The target was a PTS EIIA type-2 domain-containing protein from Helcococcus.

Target sequence: MIKEIINENLVEVNINVKNREEAIRKGGELLEKNGFIEKSYVEAMIENLKENGAYIVLAPGIAFPHARPEYGAKKIGFSIITLENAIEFGNKTNDPVKLVVCISAVDHDTHLEAFAELVDIMADEEKLNNIMNAKNKNDILKNF

Starting nanobody, numbered sequentially along the chain: EVQLVESGGGLVQAGGSLRLSCVASGIEISRLGLAWYRQPPGNERDWVATIVDDHTVYADSVKGRFTVSRDNAKNTLYLQMNSLEPEDTATYYCWDFNPDIWGQGTLVTVSS

This is the structural model for those sequences.
């Protein structure tokens, strides 16, 4: 079940990006290429950030880009990227961001198990540190 | 339709306590990804705490002082705020991650 939502094709580590938009595009591309979302969903995640601000930075250093399913979510899943250098998303409390988790959700109930795993990781200092300092994809995946 | 309505805000002296409520309708609150945010006057919304299932995470600025809980029978999310400081002055919102819905907010003012 969890491997259907996140796997090695949905993870990249230590990526260089110029800004928050590029970070979202990189994470969104992983979801798009693997059939989780359409390109229109990537644009919707960026527009949501622009219109509604950086509320998507839900914990120190961690952003959760997402959009409404009708903009192109096809199945539940998420991508994880870590950034070589942390960047500003615009959240005074939780910036800078090093971990970007793009989320595809198709309806109200389909993401609960995956989101519970993400919250469990956010509450587990050791797992979070492992992900933040990951050298390869397996360093991230082993925490799931 | 899913709706979230906050209440319980008001004026309180520094060091005091206040409990905020967020009542959900149109959905059962029990397993949703819910969070509390706050917006200080003239500032952006800041994350306060998240609860999903039995997992909770708090912003560093509120750890040890604020507690999130829920009452599934009343379909209500709570934020217990203790040892309040003037910096906690803000409009407090509850938020559901999916379908990305906000309440209208409740104002908390902490006087020195």
């Amino acid at each position: 079940m969890i491997k259907e939502i996140i796997n090695e094709n949905l993870v990249e580590v230590n990526i260089n990006v110029k800004n928050r938009e590029e970070a979202i595009r990189k994470g969104g591309e992983l979801l798009e290429k693997n059939g989780f979302i359409e390109k229109s969903y990537v644009e919707a995640m960026i527009e949501n950030l622009k219109e509604n601000g950086a509320y998507i930075v839900l914990a120190p250093g961690i952003a959760f880009p997402h959009a409404r399913p009708e903009y192109g979510a096809k199945k539940i899943g998420f991508s994880i990227i870590t950034l070589e250098n942390a960047i500003e998303f615009g959240n005074k409390t939780n910036d800078p961001v090093k971990l970007v988790v793009c989320i595809s959700a198709v309806d109200h109930d389909t993401h609960l198990e995956a989101f519970a795993e993400l919250v469990d990781i956010m509450a587990d200092e050791e797992k979070l540190n492992n992900i933040m300092n990951a050298k390869n994809k397996n360093d991230i995946l082993k925490n799931f | 339709e899913v709706q979230l309505v906050e209440s319980g805000g008001g004026l309180v002296q520094a060091g005091g306590s206040l409990r905020l409520s967020c009542v959900a309708s149109g959905i059962e609150i029990s397993r949703l990804g819910l969070a509390w945010y706050r917006q200080p006057p003239g500032n952006e919304r800041d994350w306060v705490a998240t609860i999903v299932d039995d997992h909770t995470v708090y912003a560093d600025s509120v750890k040890g002082r604020f507690t999130v809980s829920r009452d599934n029978a009343k379909n209500t999310l709570y934020l217990q705020m203790n040892s309040l400081e003037p910096e906690d002055t803000a409009t407090y919102y509850c938020w559901d991650f999916n379908p990305d819905i906000w309440g209208q907010g409740t104002l908390v003012t902490v006087s020195s």

Nothing here was measured: structures and outcomes alike are predictions.

The first variant made two mutations in the binder's CDR3 loop, Phe97→Asn and Asp100→Asn, and its predicted affinity was lower than the starting design's. Phe97 had rested against the target's His66, Ile103 and Phe115, while Asp100 had hydrogen-bonded to target Tyr55 and His66. The variant could not be placed reliably, so its contacts were unknown. Putting a small polar amide where a hydrophobic ring had been was a plausible cost.

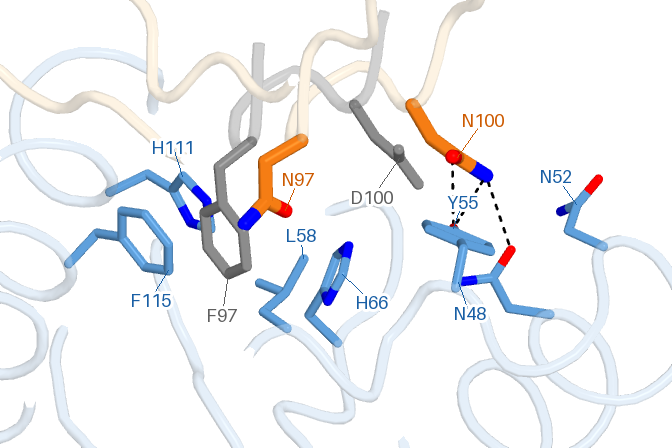
Phe97→Asn and Asp100→Asn near target Tyr55, His66 and Phe115, with old side chains gray, new ones orange and target residues blue. Dashes in these pictures mark polar contacts in a single prediction; a bond that most other predictions lack is treated as absent in the text.

Arg31→Val in CDR1, Val57→Leu in CDR2, and Asp96→Ser and Asp100→Gly in CDR3 were together expected to reduce affinity. No trustworthy model of the complex emerged. Val57 had lain against target Val119, Met122 and Ala123, whereas the binder's Arg31 and Asp96 had only grazed the surface. Glycine could not reproduce Asp100's side-chain hydrogen bonds and may also have loosened the loop.

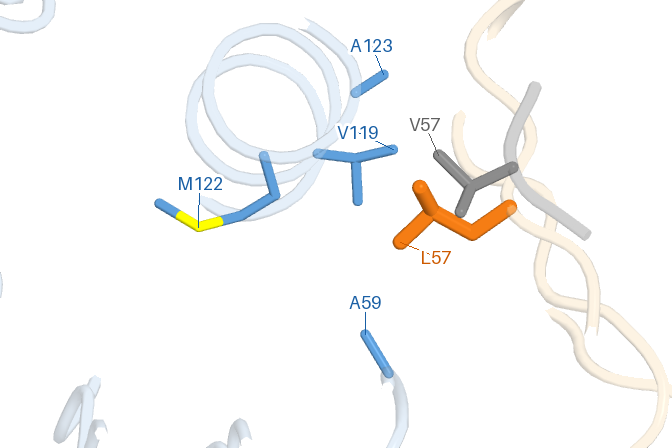
Val57→Leu beside target Val119, Met122 and Ala123.

Pairing Arg31→Met with Pro99→Leu in CDR3 left predicted affinity about the same. Met31 gained packing and a backbone hydrogen bond with target His108, while Leu99 traded proline's contact with that histidine for a backbone hydrogen bond to target Arg68. Losses elsewhere, including binder Val57's contact with target Ala123, may have offset the gains.

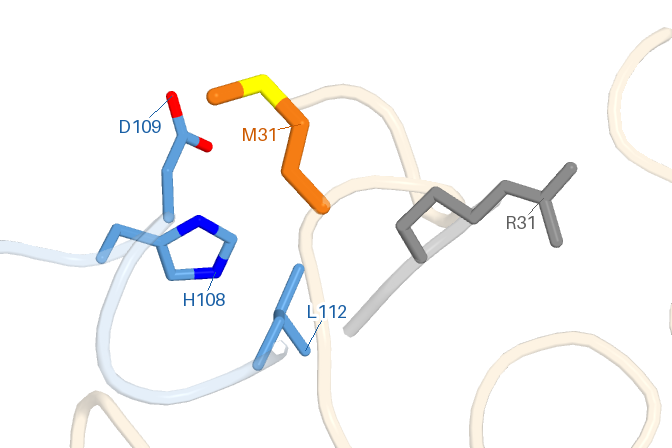
Arg31→Met near target His108, Asp109 and Leu112, with the old binder laid onto the new pose.

The next variant carried Ile27→Leu and Leu32→Met in CDR1, plus Pro99→Arg and Asp100→Glu. Predicted affinity hardly moved. Both CDR1 positions let go of target His108, though Arg99 still touched it, and Glu100 hydrogen-bonded to target Asn48 instead of Tyr55 and His66. The binder shifted, and new contacts from its framework residues Arg45 and Trp47 perhaps compensated.

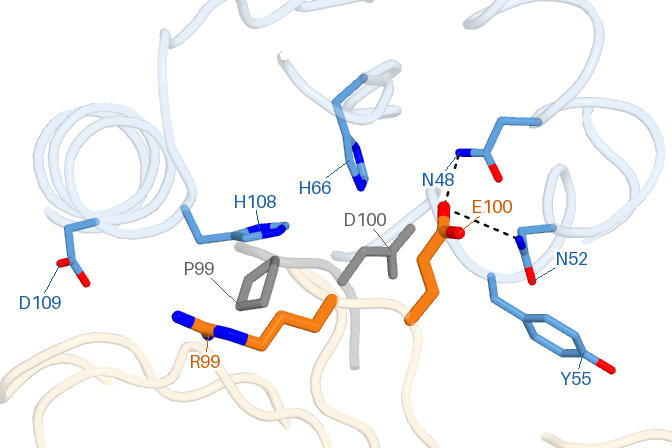
Asp100→Glu and Pro99→Arg among target Asn48, Tyr55, His66 and His108.

Two prolines, Ile27→Pro and Leu32→Pro, made little difference to predicted affinity. Both original side chains had leaned on target His108; afterwards Pro27 had no lasting contact and Pro32 only brushed it. This suggested that those CDR1 contacts contributed little.

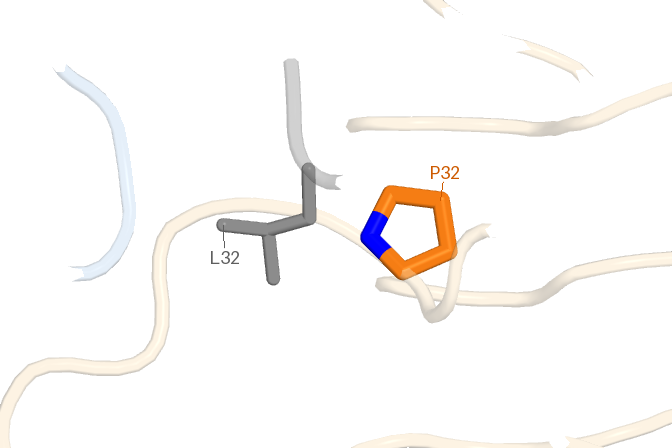
Leu32→Pro, with the old binder laid onto the new pose and no target residue near enough to draw.

With Arg31→Asp, Leu32→Ala, Val57→Leu and Asn98→Leu, predicted affinity was again essentially unchanged. In CDR3, Leu98 gave up asparagine's hydrogen bonds to target Asp107 and His111, but kept the backbone bond to His108 and extended its packing to Pro69. Binder Leu57 met the same partners as valine had. Asp31, however, sat close to the target's Asp109, and repulsion between the acids could have masked a gain elsewhere.

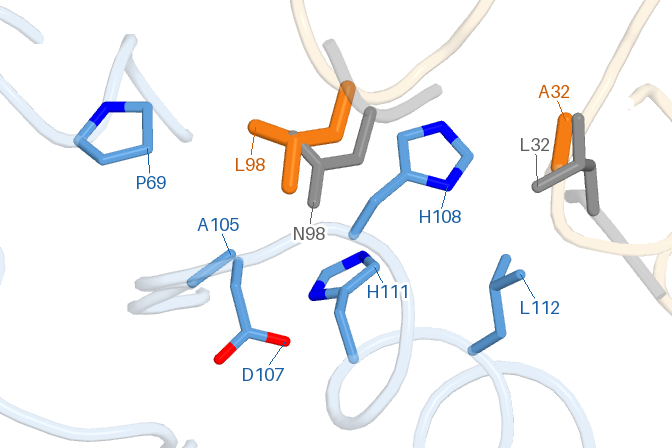
Asn98→Leu and Leu32→Ala with target Pro69, Ala105, His108 and His111.

Predicted affinity for the combination of Arg31→Lys, Gly33→Arg, Phe97→Asp and Asp100→Thr was lower. The binding geometry was too uncertain to read, but the old contacts suggested a reason. Binder Phe97 had packed against target Ile103 and Phe115, and Gly33 in CDR1 had just reached Phe115. Both became charged, and burying charge against a hydrophobic surface is usually costly.

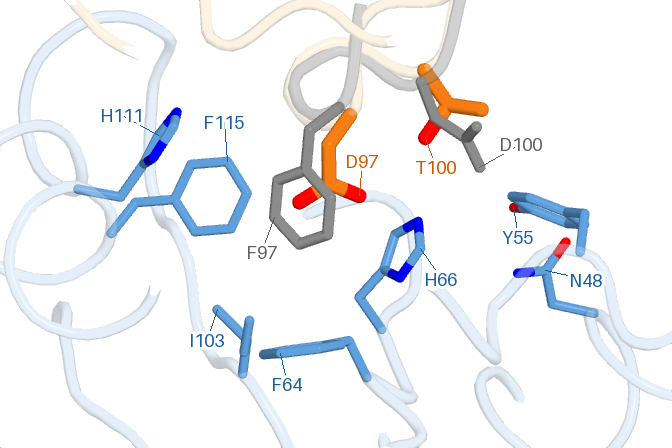
Phe97→Asp and Asp100→Thr, laid onto the earlier design's pose, near target Tyr55, His66, Ile103 and Phe115.

Thr50→Tyr in CDR2, together with Val57→Leu, Asn98→Thr and Asp100→Gln, had no clear effect on predicted affinity. The larger Tyr50 settled against target Phe115 and Val119, where threonine had scarcely made contact. Meanwhile, binder positions 98 and 100 lost their hydrogen bonds to the target, so added packing may have balanced lost polar contacts. The starting design remained the running best.

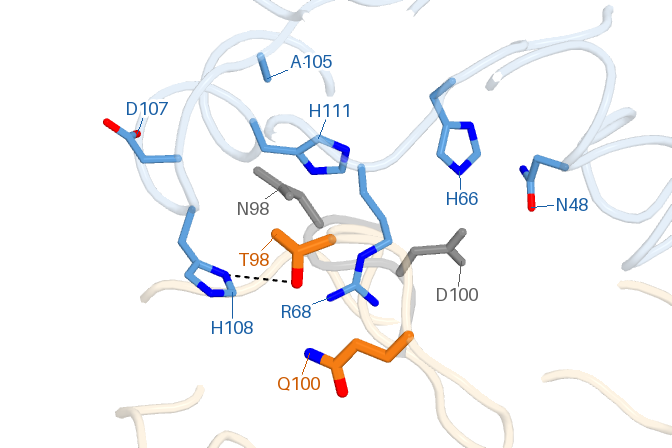
Asn98→Thr and Asp100→Gln with target His66, Arg68, Asp107 and His111.

A variant with His55→Ser in CDR2 and Pro99→Arg had higher predicted affinity and became the running best. His55 had simply rested on target Val119 and Asp120. The smaller serine hydrogen-bonded to target Asp120 and the backbone of Ala116, and packed against Ala116 and Val119. Binder Arg99 retained contact with target His108 and added a backbone hydrogen bond to Arg68. Serine's close polar fit to the helix was an appealing explanation, although neither mutation was tried alone.

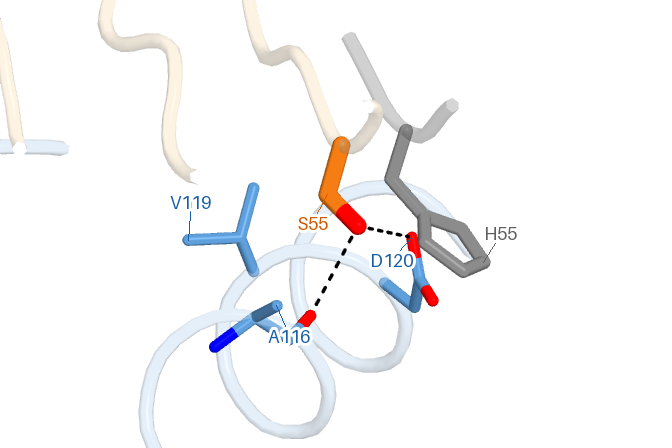
His55→Ser beside target Ala116, Val119 and Asp120.

On this new background, Ser30→Gly, Arg31→Glu, Val52→Gln and Phe97→Leu were expected to reduce affinity sharply. In the running best, Arg31 formed a salt bridge with target Asp109, and Val52 in CDR2 sat among target Leu112, Phe115, Ala116 and Val119. The variant gave no dependable structure, but polar glutamine probably suited that greasy patch poorly, and losing the binder's Phe97 ring may have added to the cost.

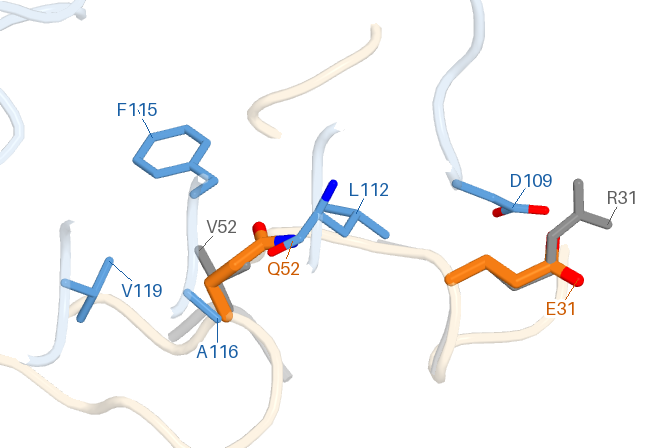
Val52→Gln and Arg31→Glu, laid onto the earlier design's pose, near target Asp109, Leu112, Phe115 and Val119.

Gly33→Ile and Asp53→Leu came next, and predicted affinity was much higher. Both original residues had made only glancing contact. Now Ile33 pressed against target Leu112 and Phe115, and Leu53 in CDR2 covered target Leu112, Glu113 and Ala116. Binder Phe97 also picked up contacts with target Phe64, His66 and Ile103. The pair likely filled unused space along the helix's hydrophobic face, while removing an acid from the neighborhood of target Glu113. Both mutations joined the running best.

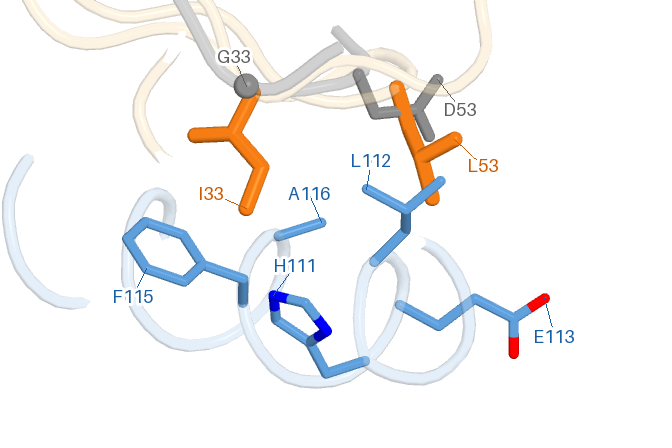
Asp53→Leu and Gly33→Ile against target Leu112, Glu113, Phe115 and Ala116.

Combining Val52→Pro, Ser55→Asn, Trp95→Tyr and Asp100→Ser gave far lower predicted affinity. Of valine's target partners, Pro52 kept only Val119, and Asn55 lost serine's hydrogen bonds to the helix. Binder Val57 also came away from target Val119 and Met122. In CDR3, Ser100 dropped the bond that aspartate had by then formed with target Asn52. Tyr95 made new hydrogen bonds to target Tyr55 and His66, apparently too little to make up for the loosened CDR2.

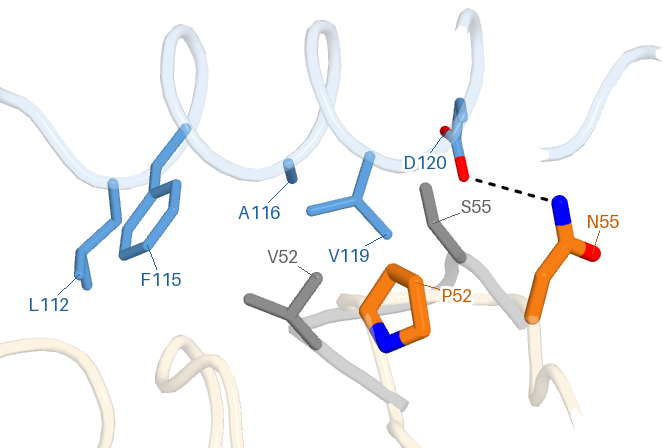
Val52→Pro and Ser55→Asn along target Leu112, Ala116, Val119 and Asp120.

After Leu53→Asn and Asp100→His, predicted affinity stayed about level with the running best. Asn53 only skimmed the helix residues that leucine had covered. His100 exchanged contact with target Asn52 for packing on Asn48 and His66 and a hydrogen bond to the latter. Either these changes cancelled, or the binder's Leu53 mattered less than its contacts implied.

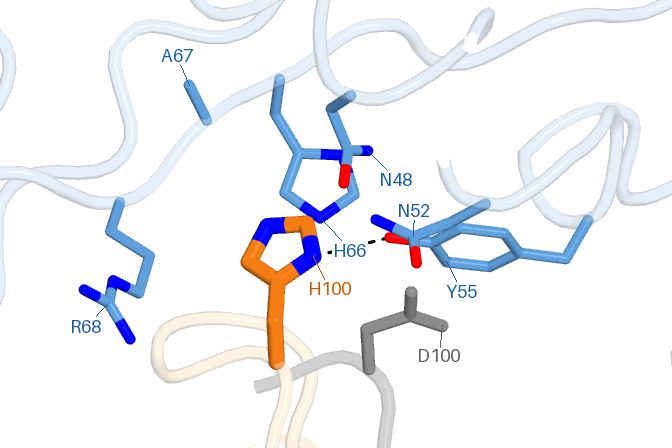
Asp100→His among target Asn48, Asn52, Tyr55 and His66.

The pair Arg31→Trp and Leu53→Lys was expected to reduce affinity. Trp31 lay against target Asp109 without arginine's salt bridge. Lys53 formed a salt bridge of its own with target Glu113 but lost contact with Ala116. An exposed ion pair often gains little over contact with water, so it may not have repaid the lost packing; the bulky tryptophan could also have been responsible.

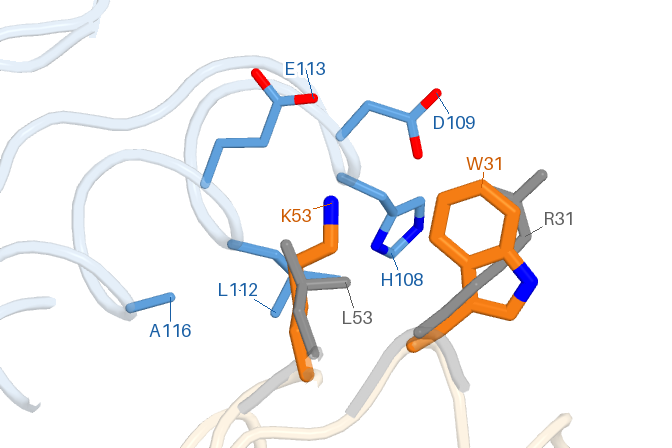
Leu53→Lys and Arg31→Trp near target Asp109, Leu112, Glu113 and Ala116.

For Arg31→Phe, Ser55→Asn, Thr56→Ile and Phe97→Asn, predicted affinity was much lower, and the binder's placement was uncertain. Its Thr56 had been peripheral, but Phe97 had nestled among target Leu58, Phe64, His66, Ile103 and Phe115, a largely hydrophobic pocket that asparagine would probably fill poorly. Binder Ser55's hydrogen bonds may also have gone, as in the earlier Asn55 variant.

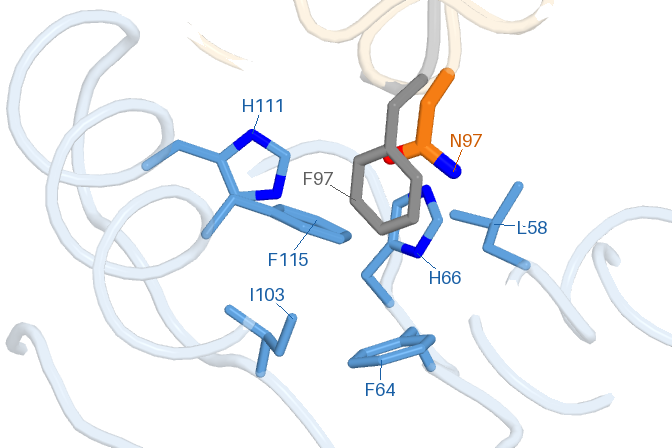
Phe97→Asn amid target Leu58, Phe64, His66, Ile103 and Phe115.

Ser30→Leu with Arg31→Met produced no appreciable change in predicted affinity. Binder position 30 only grazed target Leu112 with either side chain. Met31 swapped the salt bridge to target Asp109 for packing against Leu112, suggesting that the bridge was replaceable.

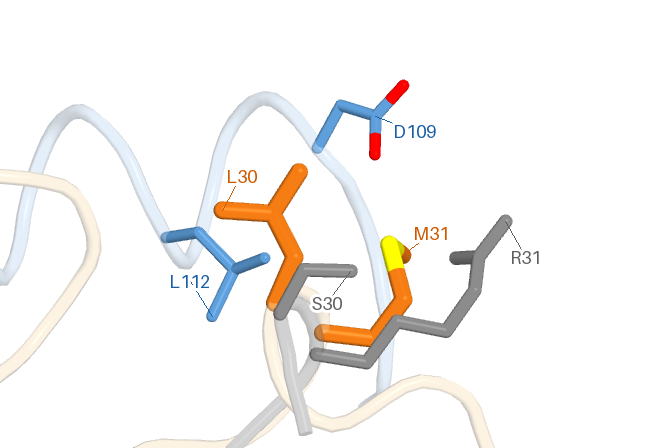
Arg31→Met and Ser30→Leu beside target Asp109 and Leu112.

Another variant brought together Arg31→Lys, Leu53→Val, Phe97→Leu and Asp100→Gly. Its predicted affinity was lower. Val53 kept leucine's partners, but Leu97 no longer reached target Phe64 or Ile103, hinting that the pocket needed size and shape as well as hydrophobicity. Lys31 also lacked the salt bridge and Gly100 had no lasting contact, so the cause could not be pinned on one mutation.

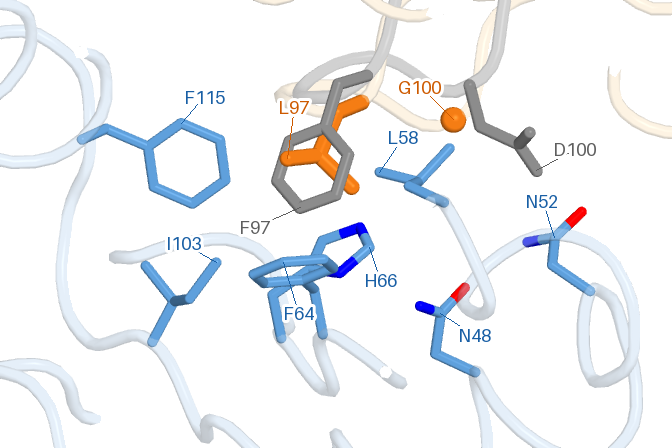
Phe97→Leu and Asp100→Gly with target Asn52, Phe64, His66, Ile103 and Phe115.

Glu28→Ile, Arg31→Glu, Val57→Ala and Asn98→Leu were expected to enhance affinity, and all four entered the running best. Leu98 replaced hydrogen bonds to target His108 and His111 with packing on Pro69, Ala105 and Asp107. The smaller Ala57 largely withdrew from the helix, while binder Trp47 gained contact with target Met122. Position 28 in CDR1 had no steady contact before or after, and Glu31 gave up the salt bridge. The contacts explained the gain only partly, since Leu98 had also appeared in a variant with no net benefit.

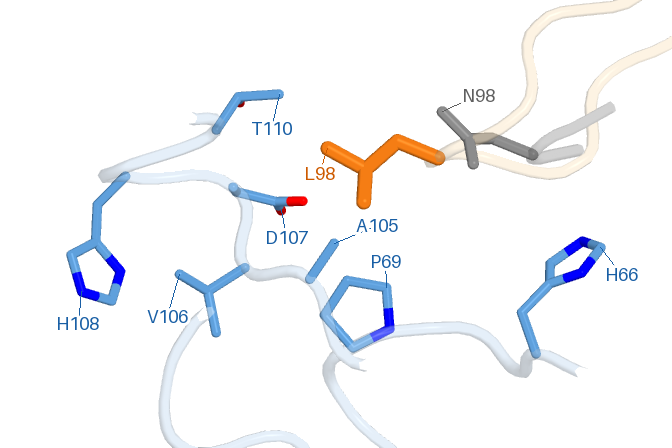
Asn98→Leu beside target Pro69, Ala105, Asp107 and His108.

That variant was the overall best, with predicted affinity far higher than at the start. It carried Glu28→Ile, Arg31→Glu, Gly33→Ile, Asp53→Leu, His55→Ser, Val57→Ala, Asn98→Leu and Pro99→Arg.

Final sequence: EVQLVESGGGLVQAGGSLRLSCVASGIIISELILAWYRQPPGNERDWVATIVLDSTAYADSVKGRFTVSRDNAKNTLYLQMNSLEPEDTATYYCWDFLRDIWGQGTLVTVSS

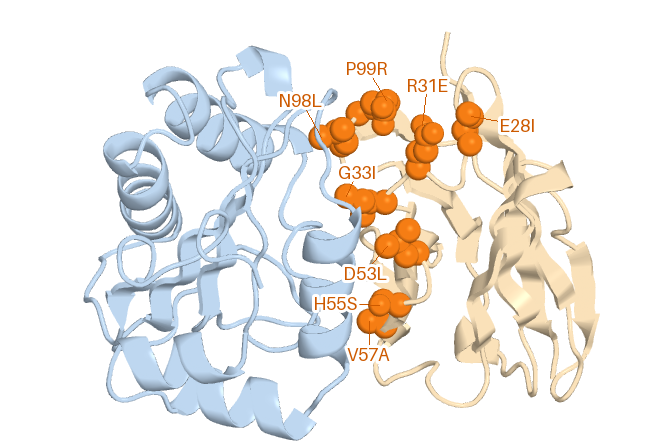
The whole final complex, with the target pale blue, the binder pale orange and side chains that differ from the start as orange spheres.

The predictions favored a binder that covered the target's Leu112, Phe115, Ala116 and Val119 with aliphatic side chains, here Ile33, Val52 and Leu53, with a small hydrogen-bonding Ser55 beside target Asp120. They also favored an aromatic ring at binder position 97, against target His66, Ile103 and Phe115. Every variant that replaced Phe97 had lower predicted affinity, though each carried other mutations too. Binder Leu98 offered nonpolar packing on target Pro69 and Ala105. Aromatics retained from the start completed the interface: the binder's Tyr37, Trp95 and Trp102 surrounded target Tyr55, and its Trp47 met target Leu58 and Met122.

The predictions allowed more freedom at binder positions 27, 30, 31 and 32. Binder Asp100 ended up hydrogen-bonded to target Tyr55, yet variants with Glu, Gln or His there held level, while those with Asn, Thr, Ser or Gly fell, always alongside other changes. The combinations to avoid, on this computed evidence, were those that shrank Phe97 or made it polar, put arginine at 33 or lysine at 53, replaced Val52 with proline or glutamine, or enlarged Ser55 to asparagine.